The surface that the binder covers is mostly helical, with one edge of strand and a loop beside it. It mixes greasy and aromatic side chains with a generous scatter of arginines, and a few acids sit at its border. It belongs to holo-[acyl-carrier-protein] synthase from an Aerophobetes bacterium, the enzyme that loads acyl carrier protein with its phosphopantetheine arm. The chain used here may be one domain of it.

Target sequence: MIKGIGIDMVEVDRLRHIIQRWGERARKRMFTPEELACATSRKQGEFIYLAGRFAAKEAVVKSLGQYTDWSEIEISRQENGSPRVTLKGKTKETARERKVKEILVTLSHTKTYAIAEAVALGENQ

The binder is a small helical protein of 87 residues. Starting design: DDEDEDGMKEIYNIYKKVKKLKKDGDSEENKKKIAYLIGSLYILLYIFPGVEVEKLPNVSEDTLKVVKKLIKLIKAGVEAKDLVNYL

Predicted structure:
Amino acid sequence: MIKGIGIDMVEVDRLRHIIQRWGERARKRMFTPEELACATSRKQGEFIYLAGRFAAKEAVVKSLGQYTDWSEIEISRQENGSPRVTLKGKTKETARERKVKEILVTLSHTKTYAIAEAVALGENQ
Amino acid sequence: DDEDEDGMKEIYNIYKKVKKLKKDGDSEENKKKIAYLIGSLYILLYIFPGVEVEKLPNVSEDTLKVVKKLIKLIKAGVEAKDLVNYL
């Protein structure tokens, strides 16, 4: 059963500007250590990668319908390359209380925009 | 700390820019500028915690009032695209 759906689109340049302006504070508030490590390894695609993760996190938040801490949502890459959502802390508890069993995410990007969609799935009753 | 104060000041400056653009008219160029500024404002409100704004002595009372209001809106679940409607 679909418990919620969310979509978000993020401008890569806006994200780049904020991260460059506010440095470590922005990175720590917006992303998990794992996401930051992966982004750094990409050299030329760092901000496109981060924009995709941020768009995905925003889509996840919208699918849950409640304010959450972005650091409690981790968007990682599965072996087949598709994104995986892991919830932590209060956000994980909120999902459990809403009987959300799984969150599916997909994302796409150009050099200028990233877009993501999230579908929160749970039990029918 | 000094970065917290700089963040609060930036939030207030963006807020003022949005209000001015809304007053200046409804052109497509102004709409695009407002949307960009609102997106930036939204992210900044998450980067800079609002709970301890009273501990920032070099930030004006007007700035603290605006930032507190905006943080309450975000915590109440107001989406970025709708934030402009509360300014």

Nothing here has been tested at the bench: the structures are computed, and each effect is called from how a structure prediction model scores the interface.

In the starting model, the binder's first helix brings acids to the target's helical arginines, with Glu3 and Asp4 both pairing with the target's Arg25. The second helix does most of the covering. Its Ile43 sits among the target's Ile18, Met30, Phe54 and Trp70, while its Leu44 and Phe48 lie against the target's Trp22. Each mutant below is compared with the best design so far.

I only have budget for variants that improve binding. Does the mutant with arginine in place of Tyr42 and histidine in place of Tyr46, both on the binder's second helix, qualify? It qualifies; predicted binding goes up, and both changes are carried forward. Tyr42 had a hydrogen bond to the target's Glu58. Arg42 forms salt bridges with the target's Asp8 and Glu58, though the target's Lys62, a like charge, is near. Tyr46 packed on the target's Tyr67 and Trp70; His46 keeps Trp70, adds Met30 and Phe54, and hydrogen-bonds to Glu58. A positive side chain facing two acids probably helps, but the pair came together, so neither change can claim the gain.

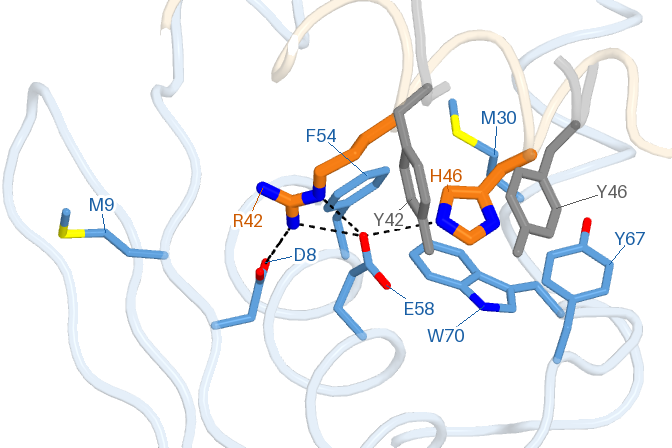
Arginine in place of Tyr42 and histidine in place of Tyr46, with the old side chains in gray, the new ones in orange, and the target's residues, including Asp8, Glu58 and Trp70, in blue. The close-ups each come from a single predicted structure, whose polar contacts are dashed; the text follows the consensus of the predictions, so the two can differ.

Any binding penalty from arginine in place of Tyr36, near the start of the second helix? None, and no bonus either: the prediction is about level, and Tyr36 stays. Tyr36 packs on the target's Arg14. Arg36 still packs there and makes a backbone hydrogen bond to it, and the neighboring Ser40 gains a hydrogen bond to the same residue. The likely drawback is charge, since one arginine now sits close to another.

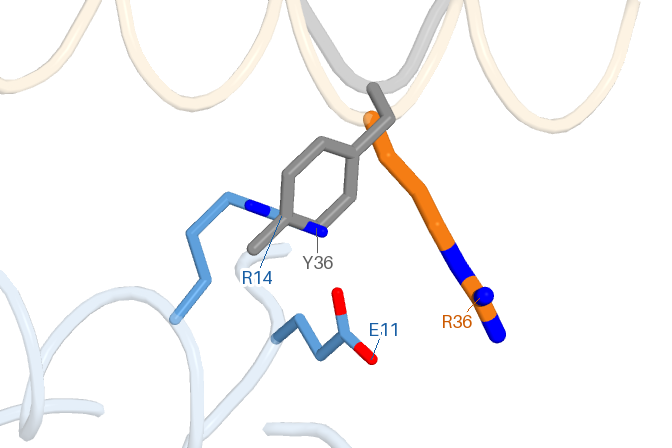
Arginine in place of Tyr36, drawn with the target's Glu11 and Arg14.

Tag the mutant with isoleucine in place of Arg42 and glutamine in place of Glu79, a loop residue, with one of: better, worse, tie. Worse, and by a large predicted margin, so the best design so far is unchanged. Ile42 barely reaches the target's Glu58, and the salt bridges to Asp8 and Glu58 are gone. Gln79 still packs on the target's Lys62 but no longer pairs with it. Isoleucine has no charge to offer two acids, which is a plausible reason, though the lost charge at 79 may contribute.

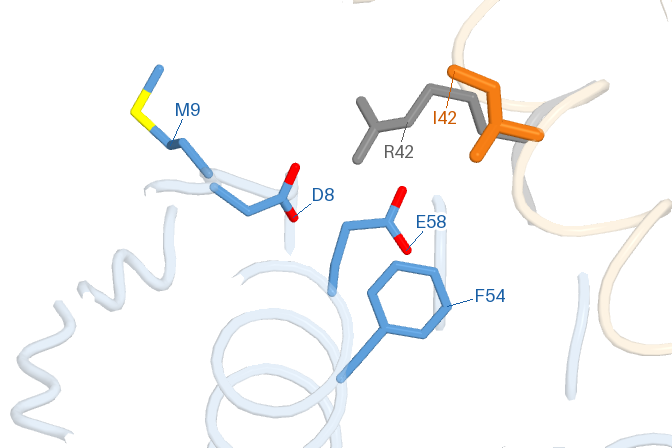
Isoleucine in place of Arg42, drawn with the target's Asp8, Met9, Phe54 and Glu58.

Would aspartate in place of Tyr36, together with aspartate in place of Pro49 in the loop after the second helix, likely compromise the hold of the binder on the target? Unlikely; the predicted hold tightens, and both changes are carried forward. Where Tyr36 only packed on the target's Arg14, Asp36 forms a salt bridge with it and adds a backbone hydrogen bond. Where Pro49 packed on the target's Arg29, Asp49 forms a salt bridge. Acids facing arginines are a natural match, and that probably underlies the gain, but the two are not separated here.

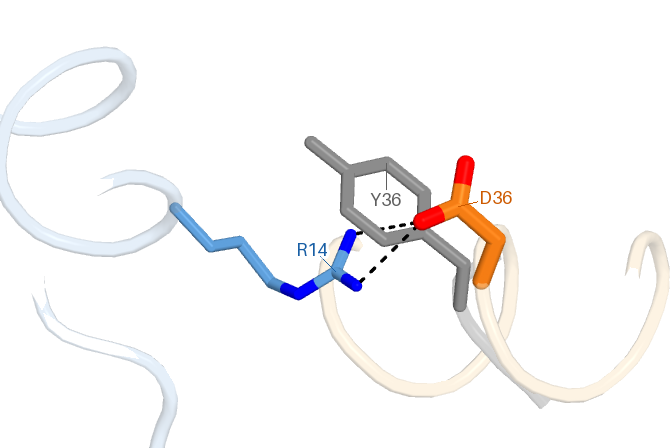
Aspartate in place of Tyr36, drawn with the target's Arg14.

I only have budget for variants that improve binding. Does the mutant with glutamate in place of Ser40 and tyrosine in place of Asp49 qualify? It doesn't; predicted binding goes down, and the best design so far stands. Ser40, on the second helix, had a hydrogen bond to the target's Arg14; Glu40 packs on Ile18 instead. Tyr49 packs on the target's Tyr67 but gives up the salt bridge with Arg29. The loss of polar partners for two arginines may explain the drop, with the blame undivided.

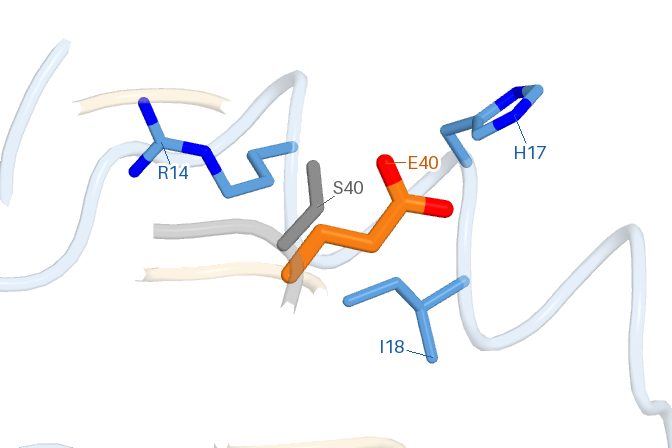
Glutamate in place of Ser40, drawn with the target's Arg14, His17 and Ile18.

Any binding penalty from aspartate in place of Phe48, at the end of the second helix? Yes, a large predicted penalty, and Phe48 stays. Phe48 lies against the target's Trp22 and Arg25. The model cannot place Asp48 with any confidence, so no replacement contact can be named. A small charged group is probably a poor substitute for an aromatic ring beside a tryptophan.

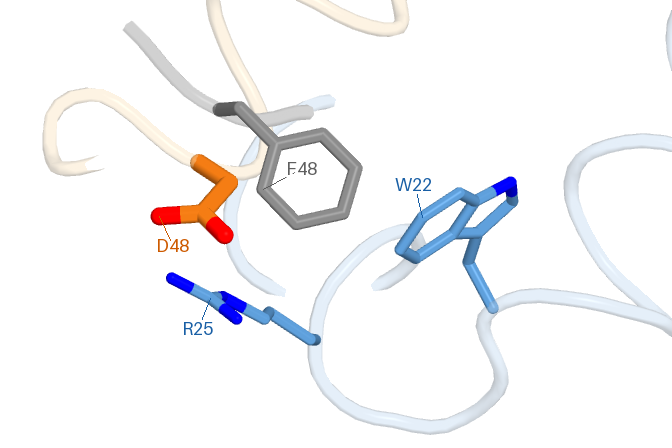
Aspartate in place of Phe48, drawn with the target's Trp22 and Arg25.

Tag the mutant with phenylalanine in place of Ile74, on the binder's third helix, with one of: better, worse, tie. Better, by prediction, and Phe74 is carried forward. The contacts do not explain why. Ile74 only grazed the target's Tyr67, and Phe74 has no lasting contact with the target at all. Elsewhere, the binder's Glu10 gains packing on the target's Trp22, while Glu79 loses its packing on Lys62.

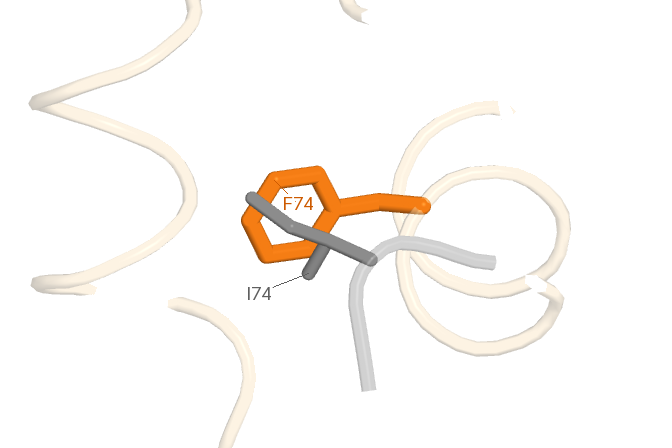
Phenylalanine in place of Ile74, with no target residue close enough to be drawn.

Would tyrosine in place of Asp4, on the first helix, combined with lysine in place of His46, likely compromise the hold of the binder on the target? Yes, the predicted hold weakens, and neither change is kept. Asp4 made a salt bridge with the target's Arg25; Tyr4 merely packs on it, although the binder's Glu3 picks up a salt bridge there. Lys46 keeps Met30 and Trp70 but loses its contacts with Phe54 and Glu58, including the hydrogen bond. Thinner contact around position 46 may matter, but the two changes cannot be told apart.

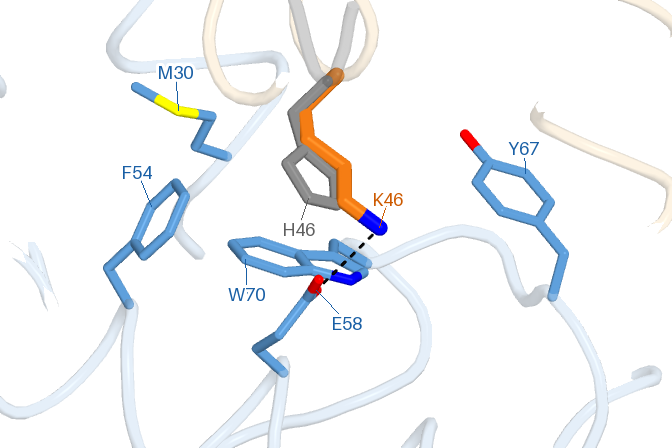
Lysine in place of His46, drawn with the target's Met30, Phe54, Glu58, Tyr67 and Trp70.

I only have budget for variants that improve binding. Does the mutant with asparagine in place of both Asp6, on the first helix, and Lys75, on the third, qualify? It doesn't; predicted binding is flat, and the best design so far is unchanged. Asn6 packs on the target's Trp22 just as Asp6 did, and Asn75 packs on Tyr67 just as Lys75 did. Neither original charge had a charged partner on the target, which may be why removing both costs so little.

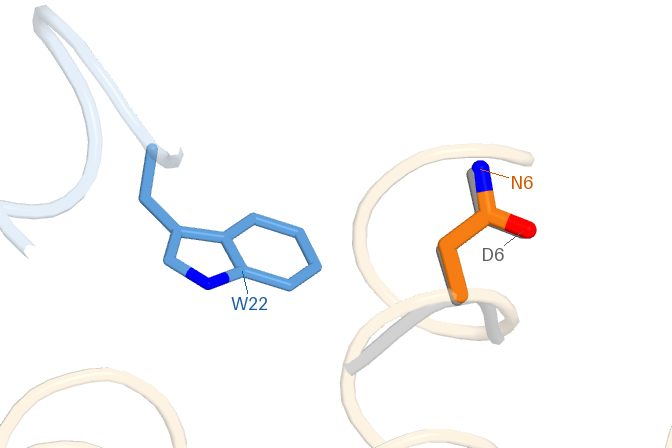
Asparagine in place of Asp6, drawn with the target's Trp22.

Any binding penalty from isoleucine in place of Phe48? Yes, again a large predicted one, and Phe48 stays. Isoleucine is greasy too, yet Ile48 keeps no steady contact with the target, where Phe48 had both Trp22 and Arg25. Greasiness alone seems not to be enough here; the size and flat face of the aromatic ring probably count.

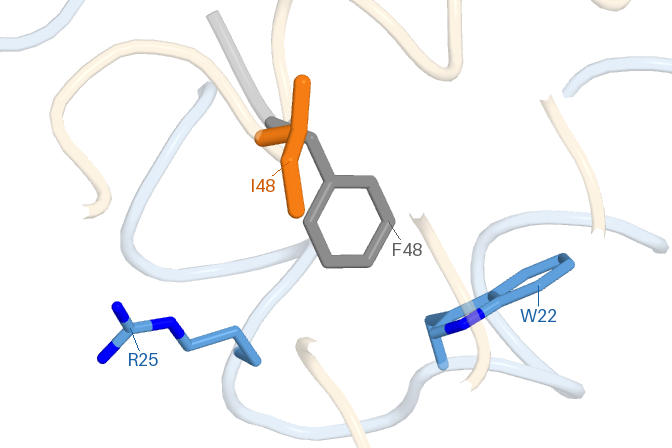
Isoleucine in place of Phe48, drawn with the target's Trp22 and Arg25.

Tag the mutant with leucine in place of Phe48 and lysine in place of Glu79 with one of: better, worse, tie. Worse, and far worse by prediction, so nothing is carried forward. Leu48 has no steady contact with the target, and the binder's Ile47 and Asp6 also lose their packing on Trp22. New polar contacts from Glu3 and Asp4 to the target's first helices do not make up for this. Lys79 touches nothing, and Glu79 had only grazed Lys62. The missing aromatic ring is the likelier cause, though the changes came as a pair.

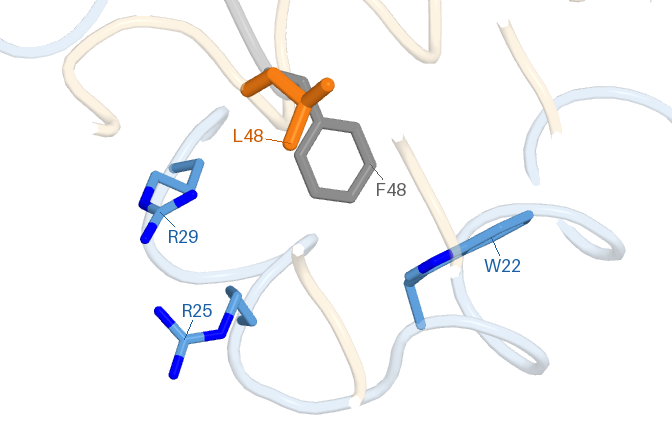
Leucine in place of Phe48, drawn with the target's Trp22, Arg25 and Arg29.

Would valine in place of both Arg42 and Phe48 likely compromise the hold of the binder on the target? Yes, severely, by prediction, and both original residues stay. Arg42 had salt bridges with the target's Asp8 and Glu58 and a hydrogen bond to the backbone of Met9; Val42 only brushes Phe54 and Glu58. Val48 has no steady contact where Phe48 covered Trp22 and Arg25. One change removes charge and the other an aromatic ring, so the damage probably has two sources, in unknown shares.

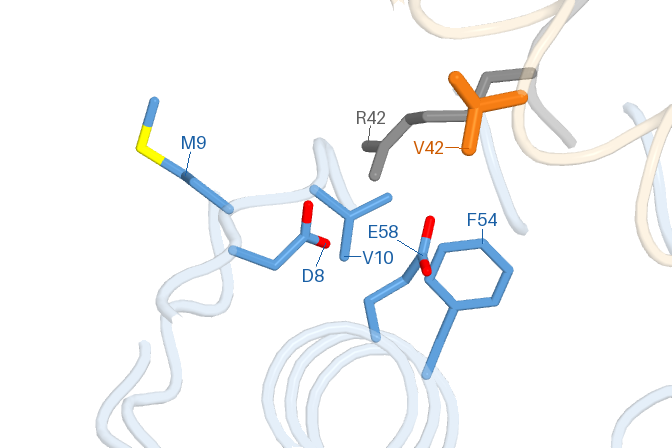
Valine in place of Arg42, drawn with the target's Asp8, Met9, Val10, Phe54 and Glu58.

I only have budget for variants that improve binding. Does the mutant with tyrosine in place of both Arg42 and His46 qualify? It doesn't; predicted binding falls a long way, and the best design so far stands. Tyr42 barely touches the target's Glu58, and the salt bridges are lost. Tyr46 fares better, holding Met30, Phe54, Trp70 and the hydrogen bond to Glu58. The lost charge at 42 is the clearest suspect, but hydrogen bonds from Asp36 and Ser40 to the target's Arg14 vanish as well.

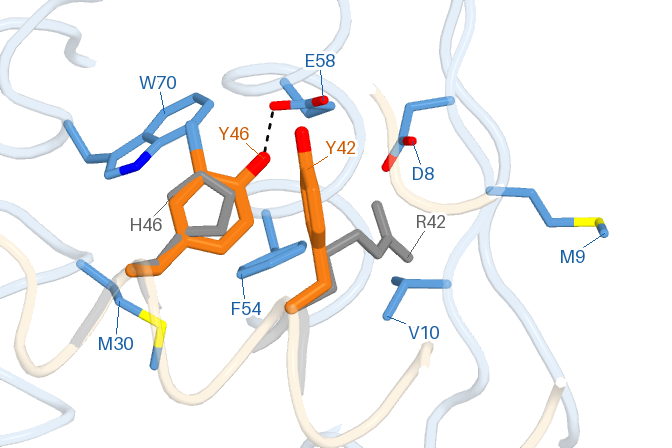
Tyrosine in place of Arg42 and His46, drawn with target residues including Asp8, Met30, Phe54, Glu58 and Trp70.

Any binding penalty from tyrosine in place of both Asp36 and His46? Yes, a large predicted penalty, and neither change is kept. Tyr36 packs on the target's Arg14 and keeps the backbone hydrogen bond, but the salt bridge is gone. Tyr46 reproduces every listed contact of His46. The lost salt bridge probably hurts, yet the contacts do not account for so large a fall.

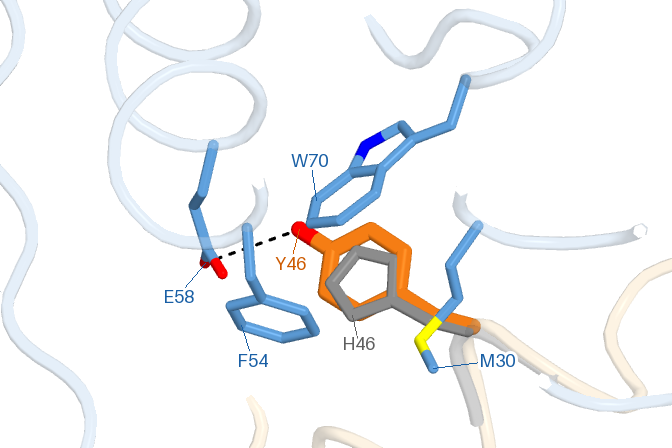
Tyrosine in place of His46, drawn with the target's Met30, Phe54, Glu58 and Trp70.

Tag the mutant with glutamate in place of Asp4 and serine in place of Asp49 with one of: better, worse, tie. Tie, by prediction, so the best design so far is unchanged. Glu4 keeps the salt bridge with the target's Arg25, as expected for the same charge on a slightly longer side chain. Ser49 gives up the salt bridge with Arg29 but hydrogen-bonds to both Arg29 and Tyr67. Keeping a polar partner for each arginine may be what holds the result level.

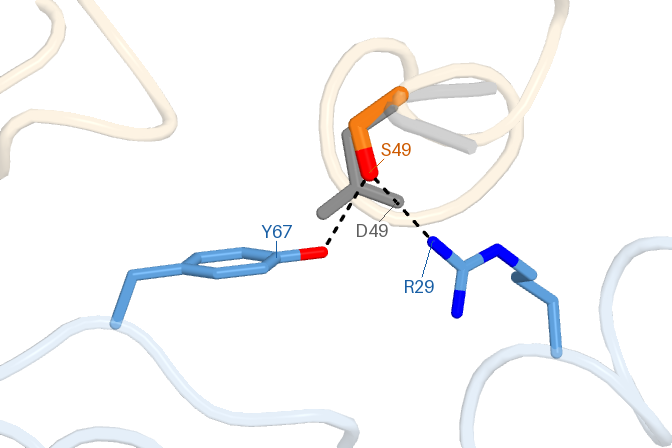
Serine in place of Asp49, drawn with the target's Arg29 and Tyr67.

Would tyrosine in place of Asp36 together with phenylalanine in place of Asp49 likely compromise the hold of the binder on the target? Yes, the predicted hold weakens, and both aspartates stay. Tyr36 loses the salt bridge with the target's Arg14, and Ser40 loses its hydrogen bond there. Phe49 packs on Tyr67 but offers nothing polar to Arg29. Two arginines left without their acids is a reasonable explanation, shared between the changes.

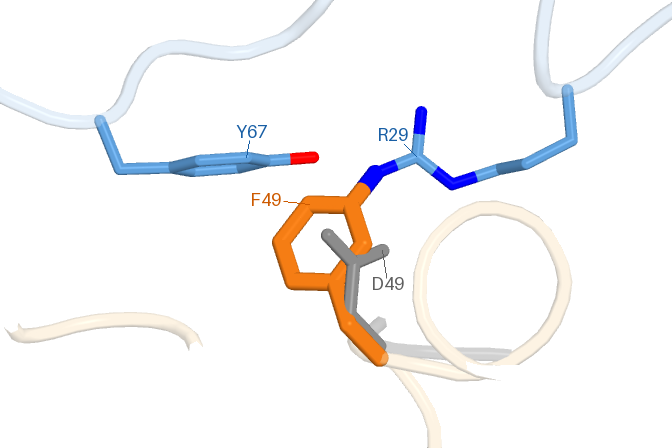
Phenylalanine in place of Asp49, drawn with the target's Arg29 and Tyr67.

I only have budget for variants that improve binding. Does the mutant with tyrosine in place of Asp36 and aspartate in place of Phe48 qualify? It doesn't; predicted binding drops sharply, and the best design so far stands. This time Asp48 is placed, in a salt bridge with the target's Arg25, but the packing on Trp22 is gone. Tyr36 again lacks the salt bridge with Arg14. A new charge pair apparently does not repay the lost aromatic ring, though Tyr36 may add to the harm.

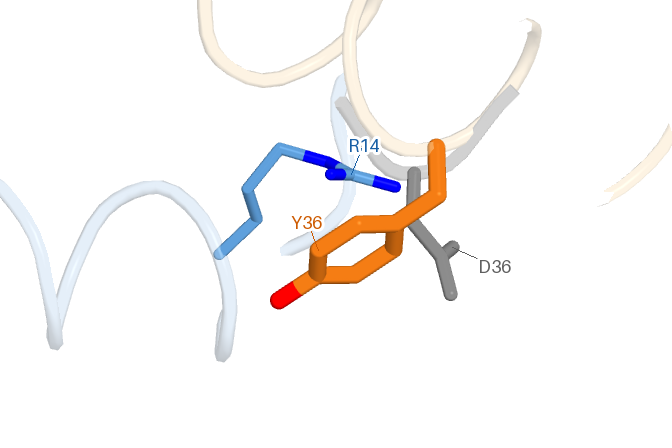
Tyrosine in place of Asp36, drawn with the target's Arg14.

Any binding penalty from lysine in place of Ser40 and isoleucine in place of Glu79? None, and no bonus either; the prediction is about level, and neither change is adopted. Lys40 swaps the hydrogen bond to the target's Arg14 for packing on Arg14 and Ile18. Ile79 has no steady contact, where Glu79 barely touched Lys62. With so little at stake at 79, and one contact traded for another at 40, a flat result is unsurprising.

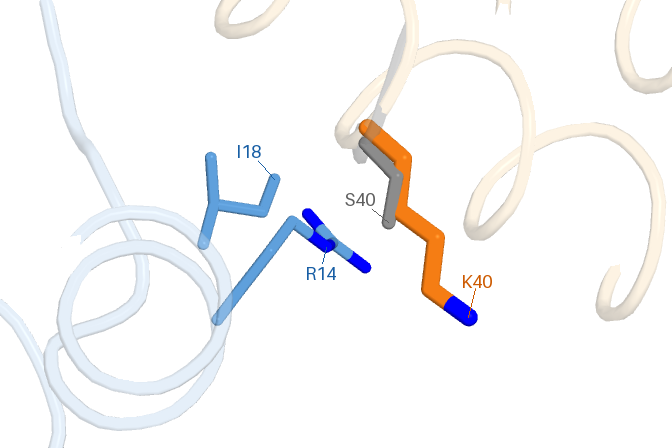
Lysine in place of Ser40, drawn with the target's Arg14 and Ile18.

The overall best is therefore the design with Asp36, Arg42, His46, Asp49 and Phe74, predicted to be far better than the start, with a confidently modelled interface.

Final design: DDEDEDGMKEIYNIYKKVKKLKKDGDSEENKKKIADLIGSLRILLHIFDGVEVEKLPNVSEDTLKVVKKLIKLFKAGVEAKDLVNYL

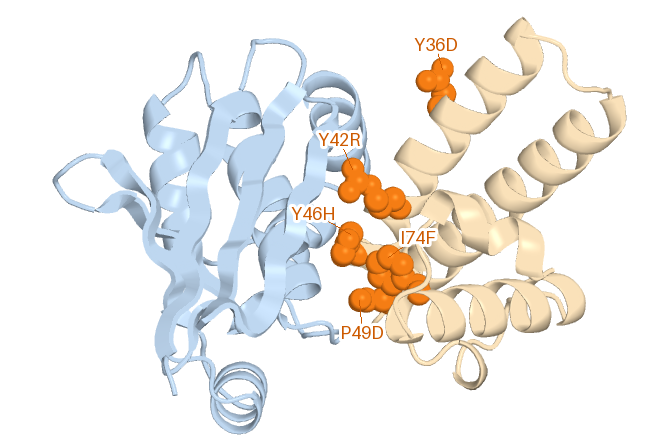
The whole final complex, target in pale blue and binder in pale orange, with the side chains that differ from the start as orange spheres.

What, then, does this target want from a binder? The predictions favor a phenylalanine at binder position 48, against the target's Trp22 and Arg25. This is the firmest lesson: aspartate and isoleucine each fail badly there alone, and leucine and valine fail in company. At 42 they favor arginine, facing Asp8 and Glu58; isoleucine, valine and tyrosine all do far worse, though always alongside another change. At 46 they favor histidine among Met30, Phe54, Glu58 and Trp70. Lysine and tyrosine both accompany losses, but never alone, and tyrosine's contacts look sound.

The target's arginines call for acids or other polar partners. Aspartate at 36 suits Arg14; arginine there brought no gain over the original tyrosine, and each return to tyrosine came with a loss, always in a pair. At 49, facing Arg29, aspartate or perhaps serine is favored over tyrosine or phenylalanine. At 4, either acid seems to serve Arg25, while tyrosine appeared in a weaker pair. Position 40 tolerates serine and perhaps lysine; glutamate is doubtful.

Positions 6 and 75 seem indifferent to charge, and 79 offers no clear handle. Phenylalanine at 74 helps by prediction for reasons the contacts do not show. Ile43, Leu44 and Ile47 fill the greasy middle of the interface but were never varied, so their value is only inferred. Above all, the predictions advise against trading the ring at 48 for something smaller, or the charge at 42 for something neutral.